# Reading mutations in a nanobody against 5-hydroxyisourate hydrolase

The target, 5-hydroxyisourate hydrolase from Alphaproteobacteria: MSASTTGRITTHVLDTATGRPGAGMAVTLVRLSPGAREPIGRFVTSADGRCDGPLLQGAAMTSGVYELTFDVSGWRGDATGFYDEIPIRFRVSDAAAHHHVPLILSPYGYSTYRGS

The starting binder, a 125-residue nanobody: EVQLVESGGGLVQPGGSLTLSCAASGFTVSTDPMAWYRQAPGKKRELVAGISERGRTDYMDSVKGRFTISRDNAKNSVYLQMNSLRAEDTAVYYCATALQYSQSMDGYIPIKTLWGQGTLVTVSS

The site consists largely of strands, bordered by loops and a short helical stretch. Binder CDR1 meets target Arg42 to Val44, CDR2 reaches target Ser46, Ala47 and Asp52, and CDR3 covers the strand surface around target Ala26, Thr28, Thr69 and Asp71. Framework residues Tyr37 and Leu47 rest against target Gly24.

All structures and binding outcomes here are computed, and none is measured. Numbering is sequential along each chain, not an antibody scheme, and residues belong to the binder unless labelled as the target's. Each variant is made from, and compared with, the parent sequence, meaning the best design so far.

## CDR3 and its neighbouring loops

For D58Y+Y108W, predicted affinity declines from the parent sequence. Asp58 lies against target Ser46 and hydrogen-bonds to the backbone of target Ala47, while Tyr108 only grazes target Arg37 and Glu67. The variant cannot be placed reliably. A ring may be too bulky for the polar contact at 58, but either mutation could be responsible.

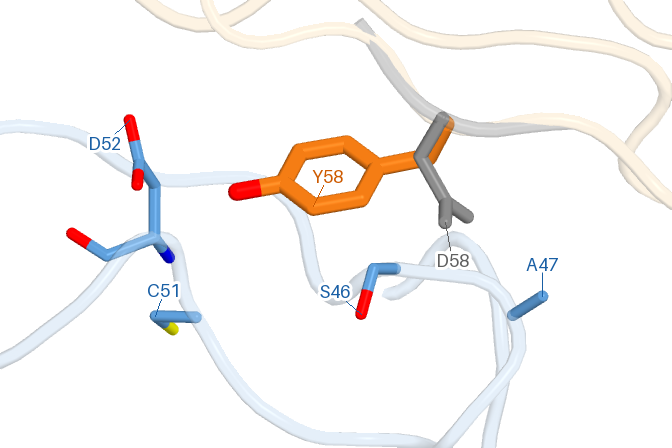
D58Y laid onto the parent's pose, with the old side chain gray, the new one orange, and target Ser46, Ala47 and Asp52 blue. Throughout, dashed lines are the polar contacts of just the one model drawn; a bond that most other predictions lack is treated as absent in the text.

In mutant A98V+D106P+G107L, predicted target binding is diminished. Ala98 sits against target Ala26, its backbone hydrogen-bonded to target Arg42. Asp106 has no lasting contact, and Gly107 brushes target Arg37. No dependable complex emerges, so crowding by valine and a stiffer CDR3 are only possible explanations.

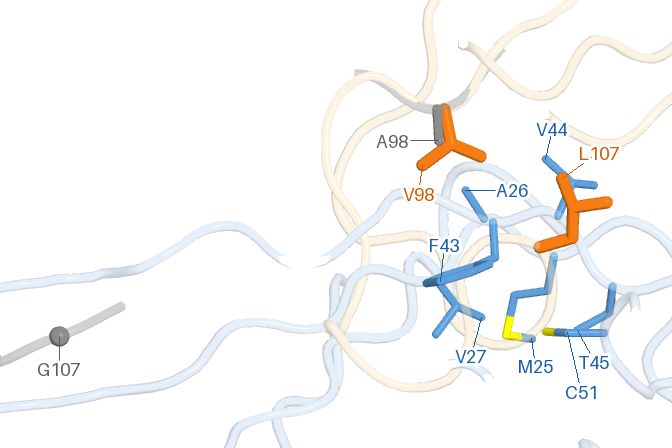
A98V and G107L laid onto the parent's pose, with target Ala26, Val27, Phe43 and Val44.

Grafting D32N+G107L onto the parent sequence loosens its modelled grip. Asparagine lacks the charge behind Asp32's salt bridge to target Arg42, and leucine restricts the backbone more than glycine does. The binding geometry is uncertain. G107L recurs from the previous variant, which makes it suspect without isolating it.

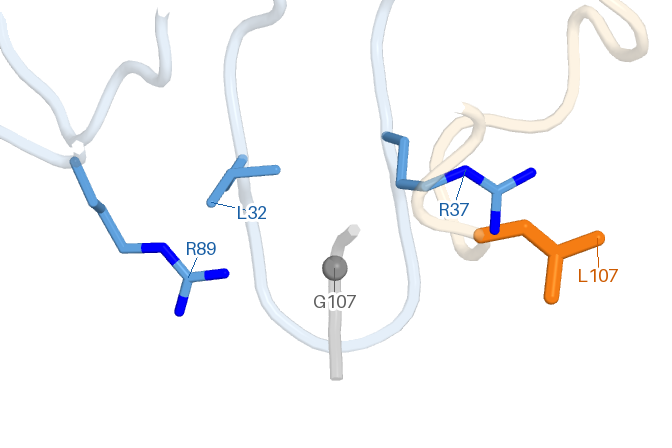
G107L laid onto the parent's pose, with target Leu32, Arg37 and Arg89.

The Q100Y+Q103E variant, set against the parent sequence, is a stronger predicted binder. Gln100 touches target Thr28 and Arg42; Tyr100 keeps these contacts and reaches target Pro39. An aromatic ring offers a broad face to proline and arginine, which plausibly explains the gain. Glu103 gives up glutamine's faint contact with target Arg37, and its contribution is unknown. Both mutations carry forward.

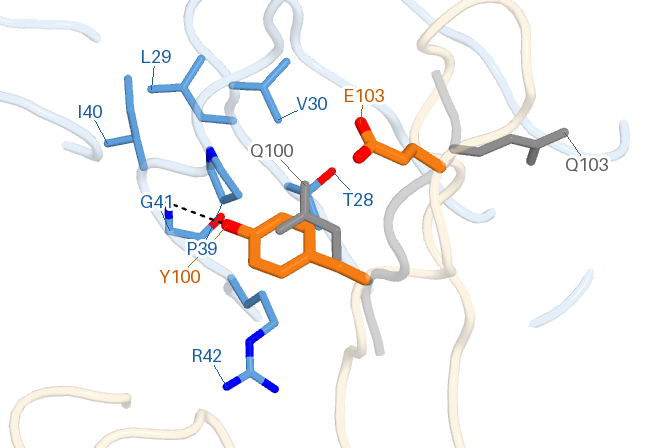
Q100Y and Q103E, with target Thr28, Pro39, Gly41 and Arg42.

For P33E+Y108L+T113A, the computed result is a large loss of binding relative to the parent sequence. Pro33 nestles against target Arg42, Phe43 and Val44. Tyr108 now hydrogen-bonds to target Glu85, as Thr113 does to target Asp71. The variant has no trustworthy placement, but removing those hydroxyls and putting a charge on a partly hydrophobic patch could each be costly.

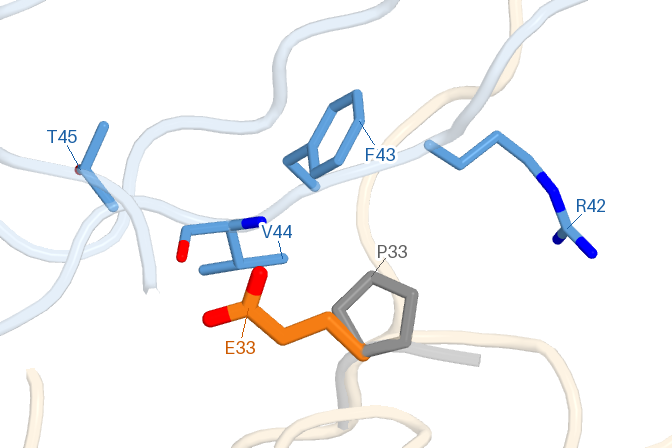
P33E laid onto the parent's pose, with target Arg42, Phe43 and Val44.

Incorporating R56D+I109D+I111H is expected to reduce affinity sharply. Arg56 forms a salt bridge with target Asp52, Ile109 leans on target Arg37, and Ile111 fits among target Ala26, Val27, Thr28, Thr69 and Asp71. The new contacts are unresolved. Asp56 may repel target Asp52, and the polar replacements probably fill the isoleucines' places poorly.

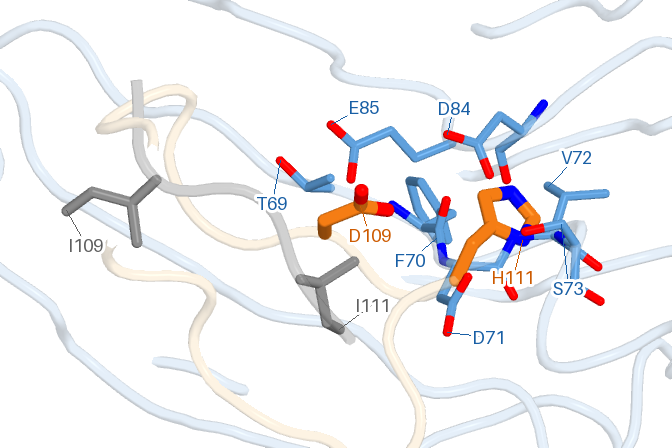
I111H and I109D laid onto the parent's pose, with target Thr69, Asp71, Asp84 and Glu85.

## CDR3 beside target Glu85

For P110S, predicted affinity improves greatly over the parent sequence. Pro110 makes no persistent contact, whereas Ser110 hydrogen-bonds to target Glu85. Its neighbours also extend their packing, Ile109 to target Val30 and Ile111 to target Arg42. Serine supplies a donor that proline lacks, and releasing proline's backbone constraint may let the loop settle. P110S joins the parent sequence.

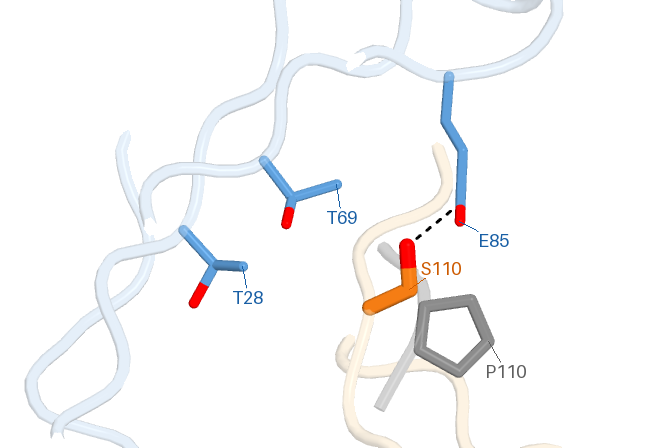
P110S, with target Thr28, Thr69 and Glu85.

In mutant S110Q, modelled target binding is greatly diminished. Gln110 still touches target Glu85, but the hydrogen bond disappears, as does Ile109's contact with target Val30. Polarity alone seems insufficient: the position appears to suit a short donor close to the backbone. Ser110 stays.

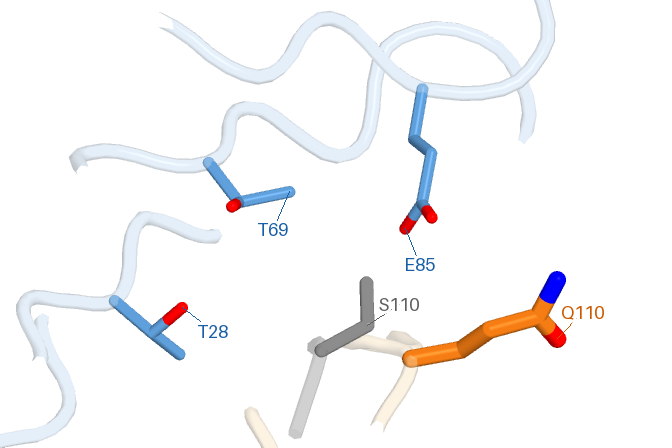
S110Q, with target Thr28, Thr69 and Glu85.

## Around the target's Arg42 strand

Introducing E53L into the parent sequence loosens its predicted hold on the target. In CDR2, Glu53 rests against target Phe43, while Leu53 merely skims target Arg42. The lost packing may contribute. A more hydrophobic side chain does not necessarily engage a nearby aromatic residue.

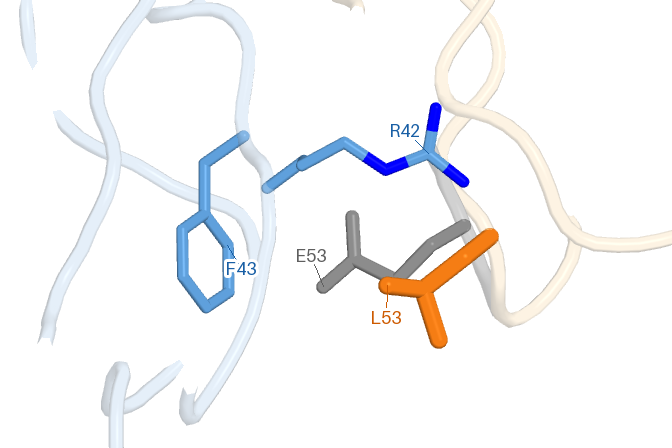
E53L, with target Arg42 and Phe43.

The D58S+Y100D variant is predicted to be a far weaker binder than the parent sequence. Ser58 loses the hydrogen bond to target Ala47 and hardly reaches target Ser46. Asp100 gains a salt bridge to target Arg42 but gives up tyrosine's packing against target Pro39 and Gly41. Elsewhere, framework Arg45 bonds to the backbone of target Gly74, and Ile111 reaches target Phe70. These additions apparently cannot offset what the shorter side chains lose.

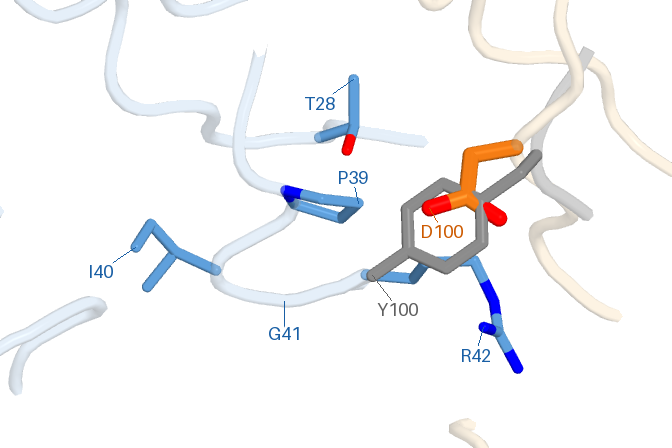
Y100D, with target Pro39, Gly41 and Arg42.

For R54F+A98I+Y108Q, the modelled result is a large loss relative to the parent sequence. Arg54 hydrogen-bonds to the backbone of target Asp52, which a phenylalanine side chain cannot do. Tyr108 touches and bonds to target Glu85, and Ala98 abuts target Ala26, where branched isoleucine may not fit. With no reliable arrangement for the variant, the cause remains open.

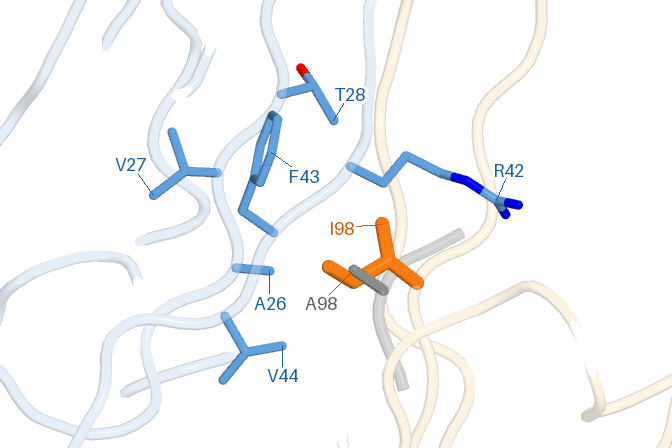
A98I, with target Ala26, Thr28, Arg42 and Val44.

Incorporating A98Y+I109V+I111V is predicted to reduce affinity greatly. It enlarges the residue facing target Ala26 while trimming Ile109, which contacts target Val30, Arg37 and Pro39, and Ile111, which spans the strands around target Thr28 and Thr69. No credible complex results. Crowding at 98 and thinner packing from the valines are both plausible.

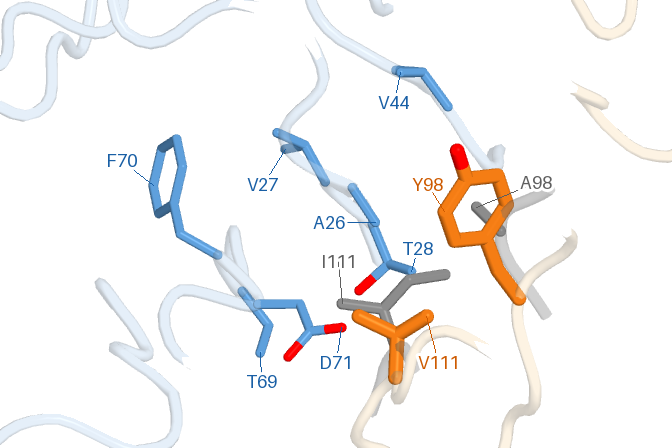
I111V and A98Y, with target Ala26, Thr28, Thr69 and Asp71.

## The CDR2 edge and the CDR3 face

For D32G+R56Y+D58N, predicted affinity improves over the parent sequence. Gly32 gives up the salt bridge to target Arg42, but neighbouring Thr31 now hydrogen-bonds to that arginine through backbone and side chain. Tyr56 stays against target Asp52 without arginine's salt bridge, and Asn58 preserves the contacts with target Ser46 and Ala47.

Glu53 also leaves target Phe43, so that contact is evidently dispensable here. Thr31's bonds may help, as may removing Asp58's charge near target Asp52, but no mutation can be credited alone. All three carry forward.

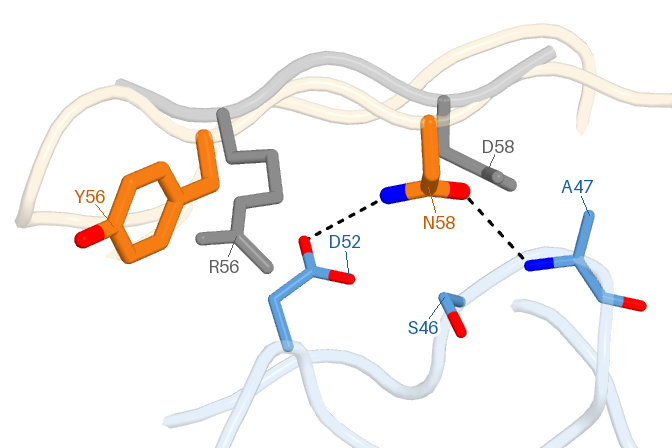
D58N and R56Y, with target Ser46, Ala47 and Asp52.

In mutant T57H+Y108H, predicted target binding is preserved. Position 57 stays clear of the target with either residue. His108 keeps a hydrogen bond to target Glu85, adds another to target Glu67 and touches target Thr69, while the Gly107 backbone bonds to target Arg37. The extra contacts bring no clear benefit, for reasons the structure does not show, and the parent sequence stands.

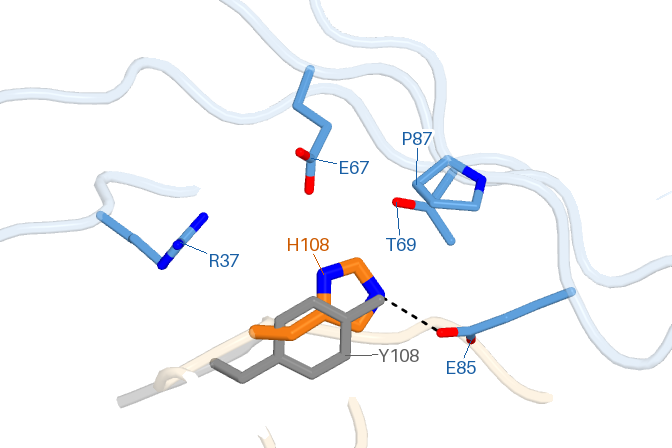
Y108H, with target Arg37, Glu67, Thr69 and Glu85.

Grafting Y56R+N58S+Y100D onto the parent sequence loosens its computed grip. Arg56 regains the salt bridge to target Asp52, Asp100 pairs with target Arg42, and Ile111 reaches target Phe70. However, Ser58 drops the bond to target Ala47, and Asp100 lacks tyrosine's packing against target Thr28, Pro39 and Gly41 and its bond to that glycine's backbone. Again, charge pairing seems a poor exchange for close fit.

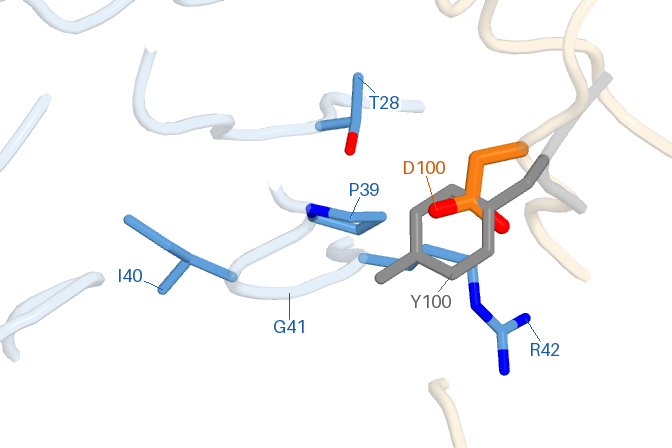
Y100D, with target Thr28, Pro39, Gly41 and Arg42.

The Y56Q+Y100H variant, set against the parent sequence, is a roughly equivalent predicted binder. Gln56 still lies against target Asp52. His100 loses target Gly41 but keeps packing against target Thr28, Pro39 and Arg42, and hydrogen-bonds to that threonine. This suggests that another flat ring can do much of tyrosine's work. Neither mutation is kept.

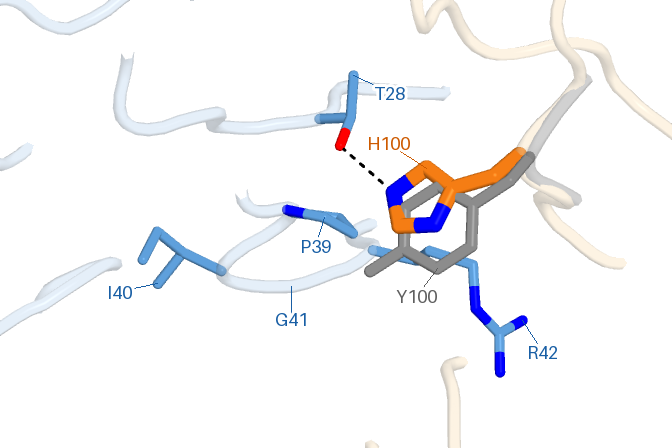
Y100H, with target Thr28, Pro39 and Arg42.

For A98Y alone, the predicted result is a large loss relative to the parent sequence. Alanine's methyl group meets target Ala26 while its backbone bonds to target Arg42; with tyrosine, no convincing placement is found. Space here is probably tight, which also fits the earlier variants carrying valine, isoleucine or tyrosine at 98.

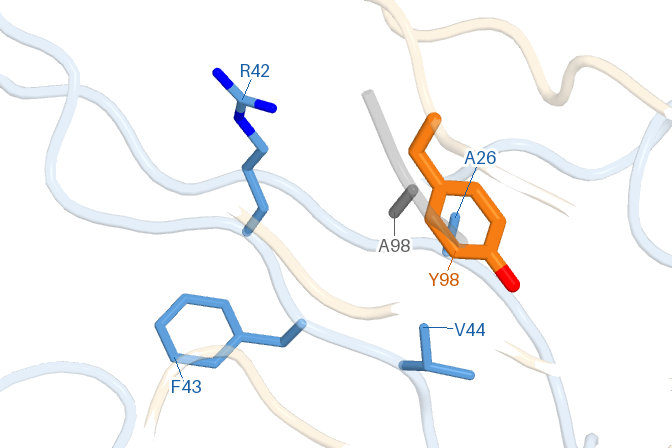
A98Y laid onto the parent's pose, with target Ala26, Arg42, Phe43 and Val44.

Incorporating Y56F+L99R is expected to leave affinity about the same. Phe56 rests against target Asp52 as tyrosine does, suggesting that the hydroxyl adds little. Arg99, like Leu99, only brushes target Arg42. The parent sequence is retained.

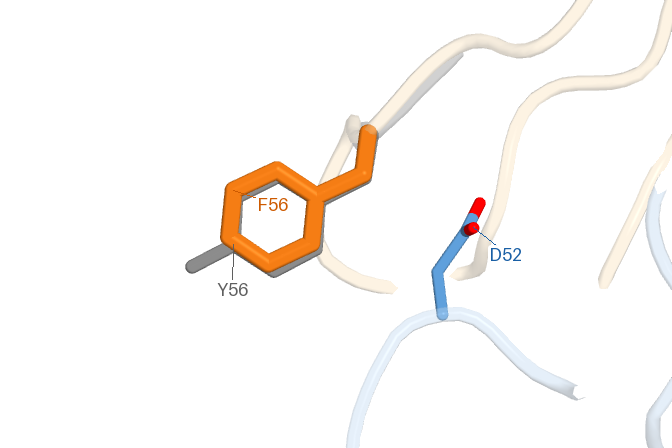
Y56F, with target Asp52.

## The whole interface

The best design overall carries D32G+R56Y+D58N+Q100Y+Q103E+P110S. It is predicted to bind far better than the start, with a confidently modelled interface.

Its sequence: EVQLVESGGGLVQPGGSLTLSCAASGFTVSTGPMAWYRQAPGKKRELVAGISERGYTNYMDSVKGRFTISRDNAKNSVYLQMNSLRAEDTAVYYCATALYYSESMDGYISIKTLWGQGTLVTVSS

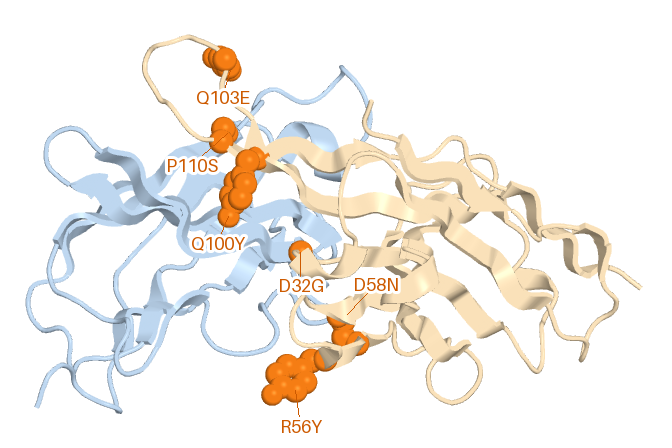
The final complex, with the target pale blue, the binder pale orange, and side chains that differ from the start as orange spheres.

The predictions favor a CDR3 that lies close against the target's strands. The clearest evidence, from single mutations, supports a small Ala98 against target Ala26 and a short donor, Ser110, beside target Glu85. Combined mutations point to a ring at 100, tyrosine or histidine, over target Pro39 and Arg42, and to retaining hydrophobic Ile109 and Ile111. Tyr108, Lys112 and Thr113 provide polar partners for target Glu85, Asp84 and Asp71, respectively.

Outside CDR3, the favored arrangement has Thr31 bonding to target Arg42, Pro33 against target Phe43 and Val44, and Asn58 reaching the backbone of target Ala47. Position 56 appears tolerant, accepting tyrosine, phenylalanine or glutamine beside target Asp52.

The predictions argue against bulk at 98, proline or glutamine at 110, leucine at 53, and serine at 58 combined with aspartate at 100. On this surface, they favor snug packing and well-placed hydrogen bonds over salt bridges gained at their expense.